# Nanobody replacements against ribosomal protein bS6

The target is bS6, a protein of the small ribosomal subunit, from a Bacteroidota bacterium. The site covers a face of its β-sheet, with neighbouring helices and a loop. The binder is a 116-residue nanobody, numbered sequentially rather than by an antibody scheme.

Target sequence: MPRLDPVNQYEVTQIWPPDLSPEEYKTYLEEFNTFLTQNGAEIVNQEVWGLRRLAYPIAKRESGYYVYTEFRSPASFLGQLRRYLQLRSYVLRELIVKLDKHAVEFNRRRQEKLRNQTPSQV

Starting nanobody: EVKLVESGGGLVQPGGSLRLSCAASGSISIIKLLGWYRQTPGKQRDLVADIDTDDYTKYGDSVKGRFTISRDNTKNTVYLQMNSLKPEDTAVYYCYGLDRLLIEYWGQGTQVTVSS

In silico complex, binder last:
Amino acid sequence: MPRLDPVNQYEVTQIWPPDLSPEEYKTYLEEFNTFLTQNGAEIVNQEVWGLRRLAYPIAKRESGYYVYTEFRSPASFLGQLRRYLQLRSYVLRELIVKLDKHAVEFNRRRQEKLRNQTPSQV
Amino acid sequence: EVKLVESGGGLVQPGGSLRLSCAASGSISIIKLLGWYRQTPGKQRDLVADIDTDDYTKYGDSVKGRFTISRDNTKNTVYLQMNSLKPEDTAVYYCYGLDRLLIEYWGQGTQVTVSS
């Protein structure tokens, strides 16, 4: 067994139903964030991409509400996270991806660039 | 620029077995989940099985214990081993891929028919 669980960086992307109330979206996001932080995960970045049209309907819906979260945690946390997401009927789809060091650095630079972006580009 | 190609479909008797293959080509590094959906006429496509890059698997309730998804050592091909086939397993089976942004990629489908 490992003596220490290495901390890795992951991203999780979720699709929720497009027809929840604004209060439901807020509550579910707060619950998810609390679950992460109470279980030793550190939220690095979170982007609510909002409503997007689906290429193929999920549960007879033609759009979905997208939530993107980058977090750091031991790999041992992932089982709990998968269970959490699978038990929530409002999570229509989810995918967890481990980020390698190049993706981590790319995302960090992108976040800095967007924060410093000038009004005109090109 | 991801292409998914299914093979292995056909006609099989009830109780028989069949193995489907899905080969991914193109910008395959963006694909983080591969799997199978099936569709009967007039219905939505239903999950059969999928596997992610961490080898975590999910199965539809009606196929648990009978079907097994596996990944090739090269990571570019996934297989669906279908055992104890029943007439209700008759459907078009689609290879399915998902990138990290949850953009979906679909194969053209392969027909599986379970009939005596």
């Amino acid at each position: 067994m490992p003596r220490l669980d290495p901390v890795n960086q992951y991203e999780v992307t979720q699709i929720w139903p497009p027809d929840l109330s604004p209060e439901e979206y807020k509550t579910y996001l707060e619950e998810f964030n609390t679950f992460l932080t109470q279980n030793g995960a550190e939220i690095v970045n979170q982007e609510v991409w909002g409503l997007r049209r689906l290429a193929y309907p999920i549960a007879k819906r033609e759009s979905g509400y997208y939530v993107y979260t980058e977090f750091r945690s031991p790999a041992s946390f992932l089982g709990q996270l998968r269970r959490y997401l699978q038990l929530r009927s409002y999570v229509l789809r989810e995918l967890i991806v481990k980020l390698d060091k190049h993706a981590v650095e790319f995302n960090r630079r992108r976040q800095e660039k967007l924060r410093n972006q000038t009004p005109s580009q090109v | 620029e991801v292409k998914l190609v299914e093979s292995g479909g056909g006609l099989v008797q009830p109780g028989g077995s069949l193995r489907l293959s899905c080969a991914a080509s193109g910008s395959i590094s963006i694909i983080k989940l591969l799997g199978w959906y099936r569709q009967t006429p007039g219905k939505q496509r239903d999950l059969v099985a999928d596997i992610d890059t961490d080898d975590y698997t999910k199965y539809g309730d009606s196929v648990k214990g009978r079907f097994t998804i596996s990944r090739d050592n090269t990571k570019n091909t996934v297989y669906l081993q279908m055992n104890s086939l029943k007439p209700e397993d008759t459907a078009v089976y689609y290879c399915y891929g998902l990138d990290r942004l949850l953009i979906e990629y679909w194969g053209q489908g392969t027909q599986v028919t379970v009939s005596s």

In the starting model, the binder's CDR3 lay against the sheet, CDR2 met the helix carrying target R82, and framework residues R45 and W106 rested against target Y56. All structures and outcomes here are computational, so each verdict comes from a prediction and none from an assay. Each variant was made from the best design so far, called the parent.

## L33F/D52Q/K58Q

Modelled with the target, the L33F/D52Q/K58Q variant appeared to be a much weaker binder. In the parent, L33 in CDR1 lay against target L95, while in CDR2, D52 formed a salt bridge with target R82 and K58 grazed target Q86 and E94. The variant could not be placed reliably. Neutralising D52 or crowding position 33 could explain this, but the replacements were not separated.

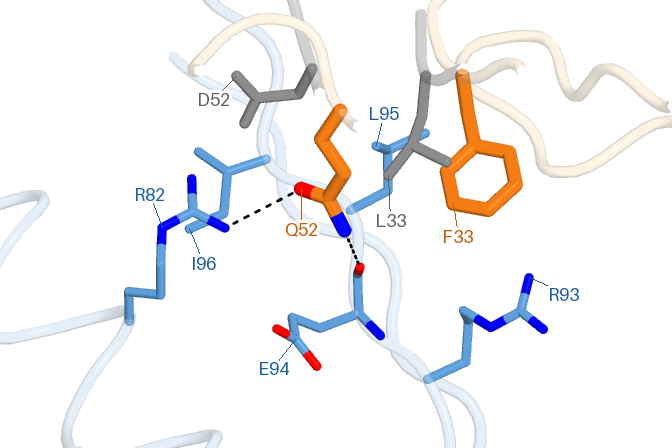
D52Q and L33F near target R82, R93 and L95, with old side chains gray, new ones orange and target residues blue. Dashes in these pictures mark polar contacts in a single prediction; only those that persist from model to model count as bonds in the text.

## E104K

Against the parent, E104K was predicted to leave a far poorer binder. E104 in CDR3 had formed a salt bridge with target R93, and with lysine there no dependable complex emerged. The likely problem was putting a positive charge next to an arginine, which is harsher than simply removing the acid.

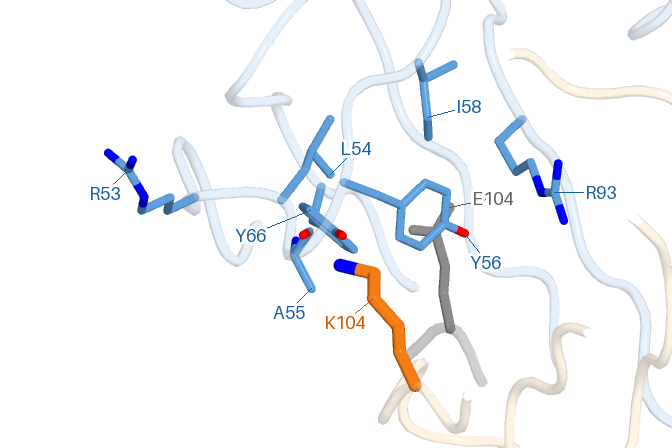
E104K with target R93, A55, Y56 and I58.

## D54S/D99N/L101V

With D54S/D99N/L101V, predicted affinity decreased. D54 in CDR2 had been salt-bridged to target R82. In CDR3, D99 had only brushed target L95, and L101 had leaned on target W49. The variant's position was uncertain, so its contacts could not be read. Valine may be too short to reach the tryptophan well, although two acids were also removed.

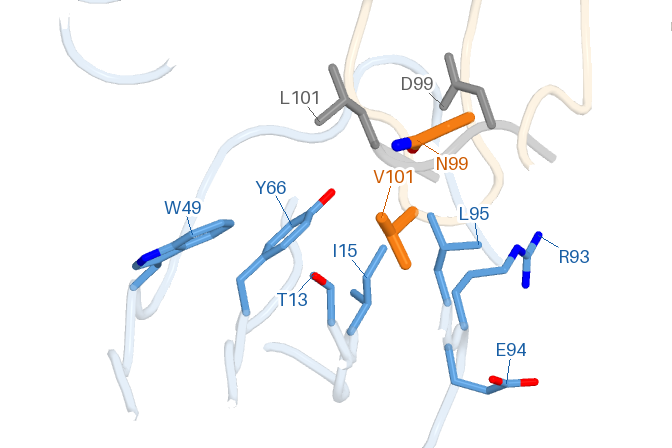
L101V and D99N near target W49, Y66 and L95.

## D54Y/E104G

Introduced into the parent, D54Y/E104G produced no net change in predicted binding. Y54 traded the salt bridge to target R82 for packing against L78 and R82. G104 gave up the bridge to target R93 and just skimmed A55. Meanwhile, binder D50 picked up a salt bridge with R93, and binder L102 settled against that arginine. These new contacts may have offset the losses. The parent was kept.

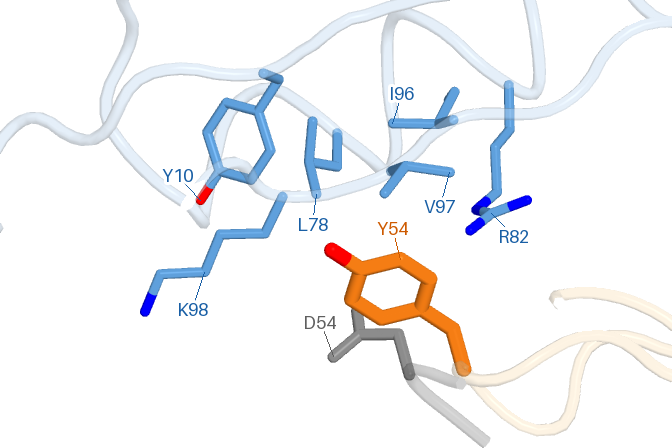
D54Y beside target L78 and R82.

## R100L

Here R100L sharply lowered predicted binding. R100 in CDR3 had lain along target E11 and formed a salt bridge with it, while making a backbone hydrogen bond to target T13. The leucine variant had no trustworthy placement. Leucine keeps some hydrocarbon surface but cannot pair with a carboxylate, so the charge pair probably helped anchor the loop.

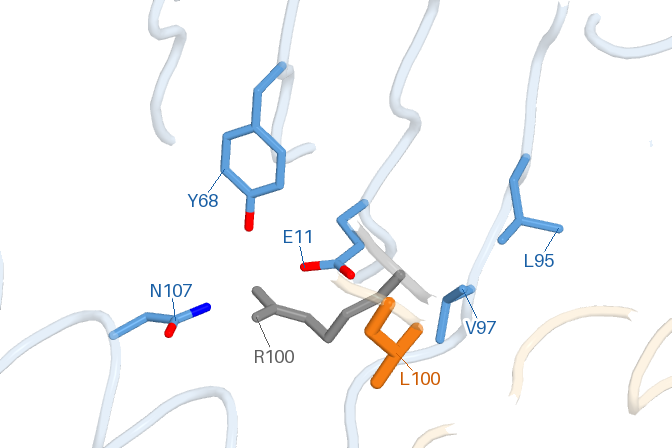
R100L overlaid on the parent's pose, near target E11, Y68 and V97.

## D54S/D99N/E104T

The next change was D54S/D99N/E104T, and the computed outcome was about even, so the parent stayed. S54 kept only a marginal contact with target R82, and N99 brushed target L95 as the aspartate had. T104 replaced the salt bridge to target R93 with a hydrogen bond. Binder Y96 lost its hydrogen bond to R93, while binder L102 gained packing there.

Neither the D54 nor the E104 salt bridge seemed indispensable. Tolerance of D54S/D99N here also cast suspicion on L101V in the earlier triple, without isolating it.

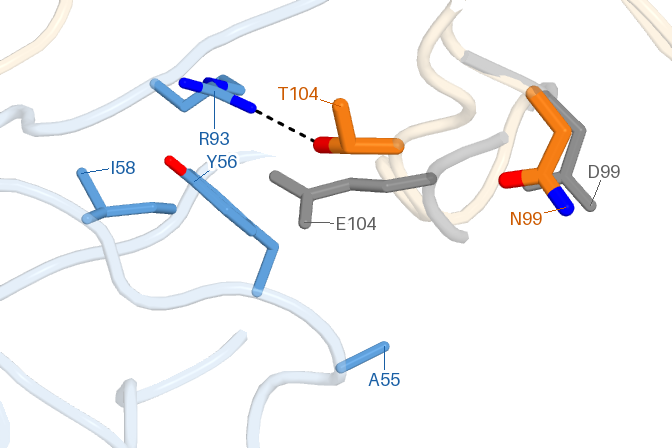
E104T and D99N with target R93, A55 and Y56.

## Y56N/R100M/L101F

The modelled Y56N/R100M/L101F variant looked like a much weaker binder. The binder's Y56, in CDR2, had rested on target R82 and hydrogen-bonded to Q86, while R100 and L101 had engaged target E11 and W49 respectively. No convincing arrangement was found for the variant. Methionine, like leucine, lacks the charge to pair with E11. That may have been enough, so little could be concluded about the other replacements.

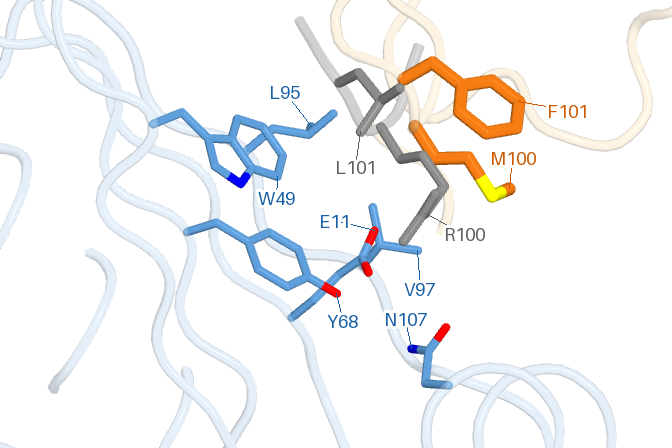
R100M and L101F superimposed on the parent's pose, near target E11, W49 and Y68.

## L33T/Y96K/E104Y

Relative to the parent, L33T/Y96K/E104Y was predicted to give a far poorer binder. L33 had contacted target L95, and Y96 and E104 in CDR3 had both held target R93, by a hydrogen bond and a salt bridge. The variant's binding mode was unresolved. Changing both partners while bringing a lysine close to R93 plausibly hurt, echoing E104K, though L33T may have contributed.

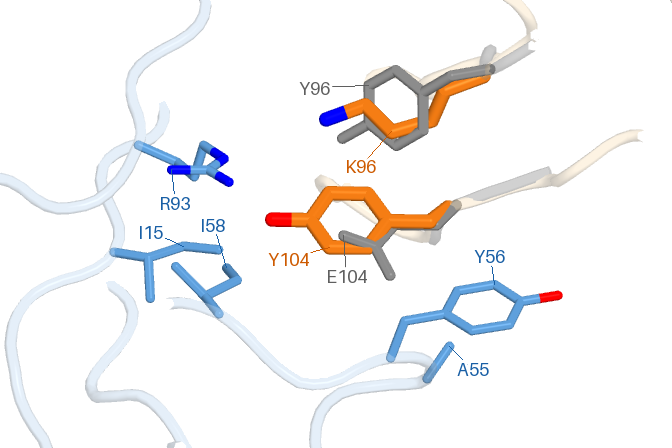
E104Y and Y96K around target R93, Y56 and I58.

## L102D

With L102D, expected affinity fell steeply. L102 in CDR3 had nestled among target T13, Q14, I15, Y66 and L95, and the aspartate variant could not be docked with confidence. Burying a carboxylate in this largely nonpolar pocket would strip away its water without supplying a good charge partner, which probably explains the loss.

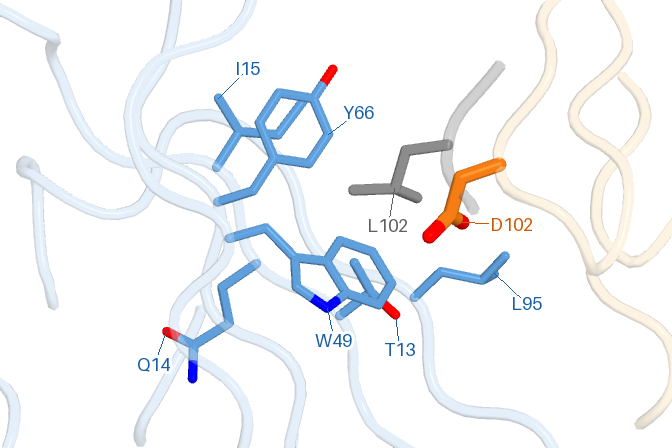
L102D laid onto the parent's pose, among target T13, Q14, I15, Y66 and L95.

## R100Y/L101M

In the parent, R100Y/L101M produced a large loss in predicted binding. It replaced the side chains facing target E11 and W49, and left no reliable complex to inspect. Tyrosine can donate a hydrogen bond but carries no positive charge, so the result fitted a need for the R100 salt bridge. The methionine's own effect remained unknown.

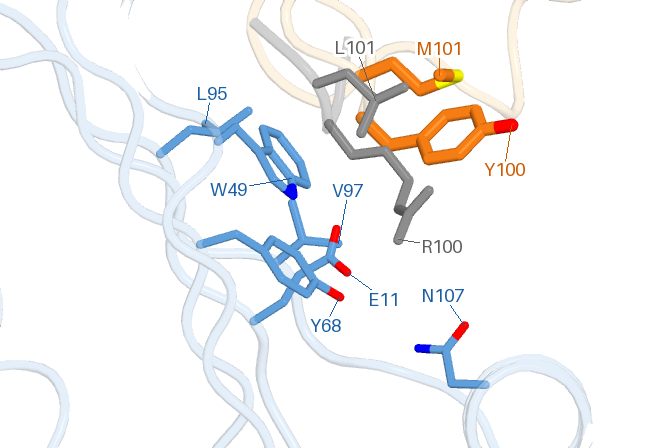
R100Y and L101M set on the parent's pose, near target E11 and W49.

## L102V

Here L102V lowered predicted binding, though less severely than aspartate had. The leucine's contacts with target T13, Q14, I15, Y66 and L95 gave way to an uncertain placement. Valine is hydrophobic but shorter, and it branches next to the backbone. The pocket therefore seemed to need reach and shape as well as nonpolar character.

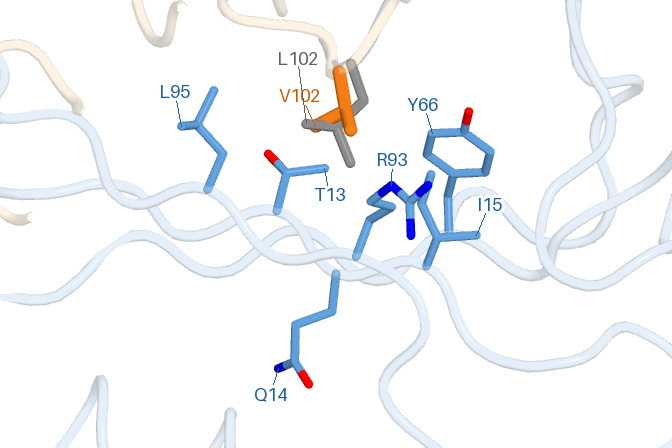
L102V with target T13, I15, Y66 and L95.

## Y96Q/R100Y/L102Y

The binder next received Y96Q/R100Y/L102Y, and the computed outcome was a steep decline. Y96 had hydrogen-bonded to target R93, R100 had paired with target E11, and L102 had filled the pocket by target I15. The model did not settle on a credible complex. Since R100 and L102 had each been sensitive alone, either could account for this.

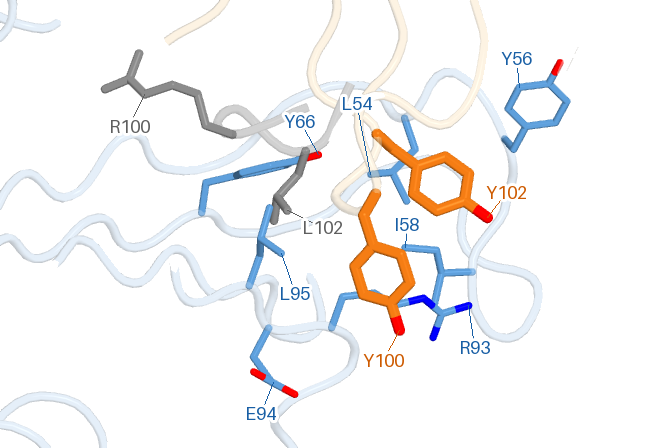
L102Y and R100Y with target Y66, R93 and L95.

## D52N/L98F/L102F

In the model, the D52N/L98F/L102F variant was seemingly a much weaker binder. D52 had bridged to target R82, L98 in CDR3 had lightly touched target R93 and L95, and L102 had occupied its pocket. The new contacts could not be established. Two added rings may have overcrowded the sheet, but the lost charge at binder position 52 was another candidate.

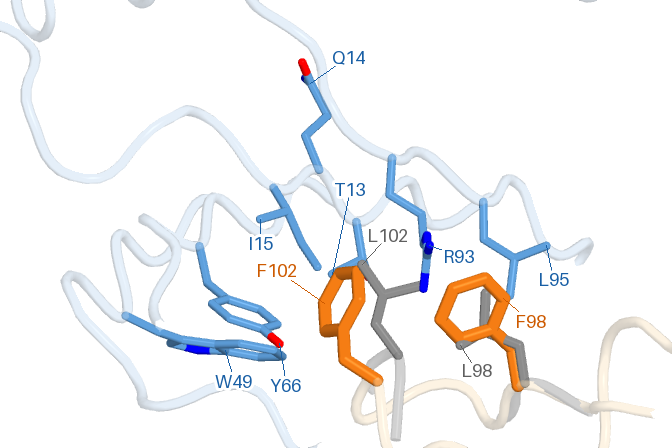
L102F and L98F overlaid on the parent's pose, near target I15, Y66, R93 and L95.

## Y96D/L102R

Compared with the parent, Y96D/L102R was predicted to make a far poorer binder. Y96 had hydrogen-bonded to target R93, and L102 had sat between target I15, Y66 and L95. The variant had no well-defined position. An acid near R93 looks reasonable on paper, but any benefit was probably swamped by putting a long, charged side chain into the leucine's pocket.

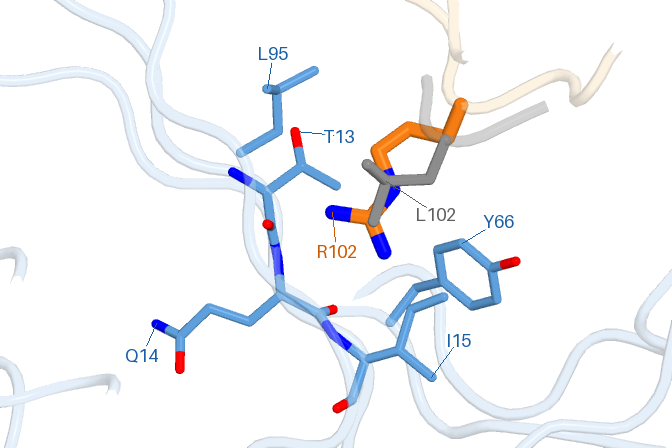
L102R superimposed on the parent's pose, among target T13, I15, Y66 and L95.

## L98Y/D99F

With L98Y/D99F, predicted affinity dropped a long way. Both original residues had only skirted target L95, with L98 also near target R93, and the variant gave no dependable geometry. Such slight contacts do not explain the size of the loss. The aromatic rings may have clashed with the target or distorted CDR3 just ahead of R100.

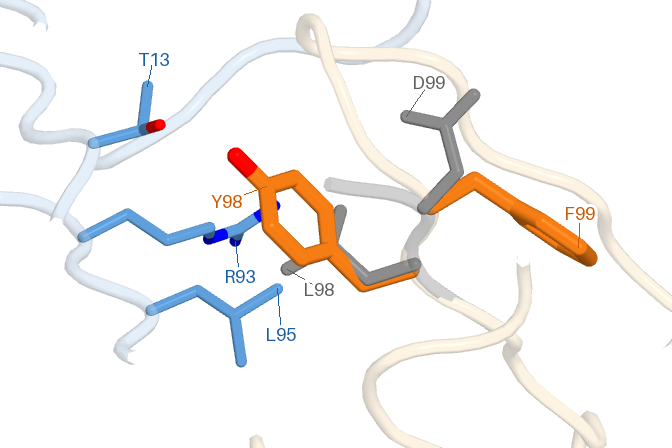
L98Y and D99F laid onto the parent's pose, near target T13, R93 and L95.

## L101F

Introduced alone, L101F produced a gain in predicted binding. Phenylalanine lay against target W49, just as leucine had. With the partner unchanged, the likely explanation was a better fit, since a flat ring offers more surface to a tryptophan. Its earlier poor showing alongside Y56N/R100M thus probably reflected those replacements. This variant became the parent.

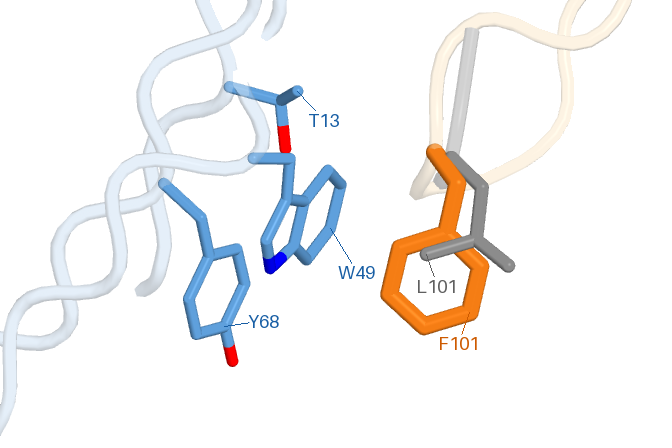
L101F beside target W49, Y68 and T13.

## I30S/L98A

Here I30S/L98A greatly raised predicted binding. Position 30 in CDR1 had no persistent target contact before or after. L98, which in this parent pressed against target R93, lost that contact as alanine. Elsewhere, binder Y37 gained packing against R93, F101 reached target Y68, and L102 gained a backbone hydrogen bond to target Y66.

Trimming position 98 may have let the loop seat more closely, which would fit the poor results of variants with aromatics there. I30S was not tested separately, however. Both replacements were carried forward.

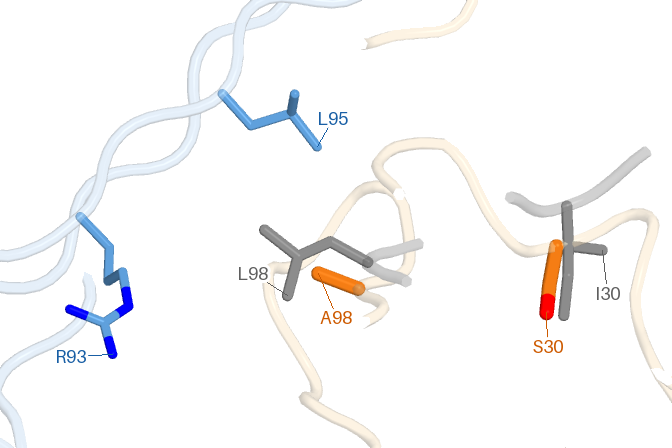
L98A and I30S, with target R93 and L95.

## L33A/T57I/I103E

The following change was L33A/T57I/I103E, and the computed outcome was an improvement. A33 kept the contact with target L95, and position 57 in CDR2 made no steady contact as either residue. In CDR3, I103 had lacked a lasting partner, whereas E103 formed a salt bridge with target R52. That new charge pair was the most visible explanation, though it was not isolated. All three replacements were retained.

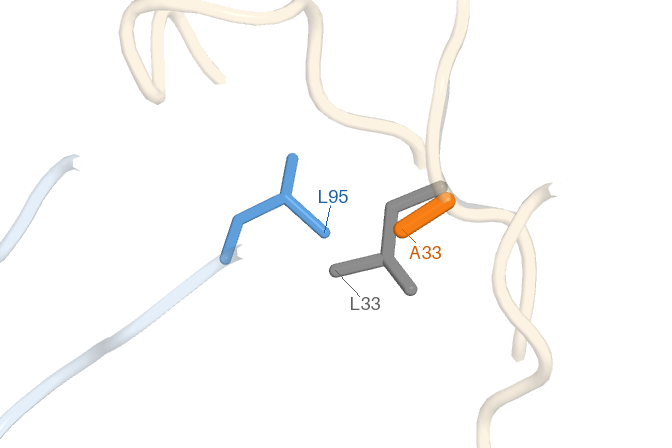
L33A next to target L95.

## K58R/R100S/F101Y

Modelled with the target, the K58R/R100S/F101Y variant appeared to bind much more weakly. In this parent, K58 was salt-bridged to target E94, R100 paired with target E11, and F101 lay against target W49 and Y68. The variant could not be positioned reliably. K58R and F101Y are conservative, so losing R100 was again the main suspect. The parent was kept.

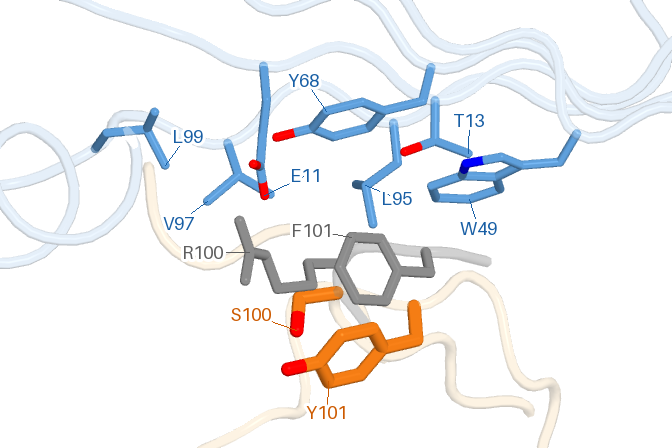
R100S and F101Y set on the parent's pose, near target E11, W49 and Y68.

## The resulting design

The best design carried I30S/L33A/T57I/L98A/L101F/I103E. It was predicted to bind far better than the starting nanobody, with a confidently modelled interface.

Final sequence: EVKLVESGGGLVQPGGSLRLSCAASGSISSIKALGWYRQTPGKQRDLVADIDTDDYIKYGDSVKGRFTISRDNTKNTVYLQMNSLKPEDTAVYYCYGADRFLEEYWGQGTQVTVSS

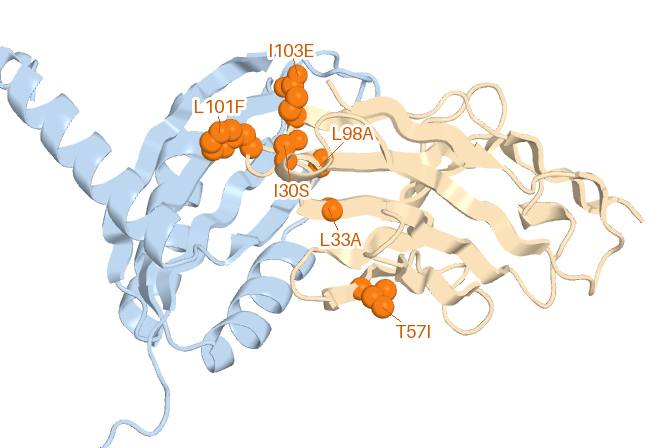
The whole final complex, with the target pale blue, the binder pale orange and side chains that differ from the start as orange spheres.

## What this target wants from a binder

The predictions favor a CDR3 that fits closely against the sheet, with binder positions 100 to 102 at its core. Position 100 suits arginine, paired with target E11, and every variant with an uncharged residue there fared much worse. Position 101 favors phenylalanine over leucine, against target W49 and Y68. Position 102 suits leucine in the pocket by target T13, I15, Y66 and L95. Shortening it or making it acidic hurt, and larger residues appeared only in combinations that also fared badly.

Around that core, the models favor acidic or neutral partners for the target's arginines. Binder E103 paired with target R52, E104 with R93, and D52 with R82, while binder K58 complemented target E94. The acids at binder positions 54 and 104 could be replaced in some combinations. Alanine at 98 looked favorable, although that evidence came from a double replacement.

Further support came from binder K32 and A33 on target V97 and L95, binder Y56 on target R82 and Q86, and binder Y37 on target R93. Framework R45 and W106 rested on target Y56, but their importance was untested.

The predictions argue against lysine near target R93, charge in the leucine pocket, bulky rings at binder positions 98 and 99, and giving up the arginine that meets target E11.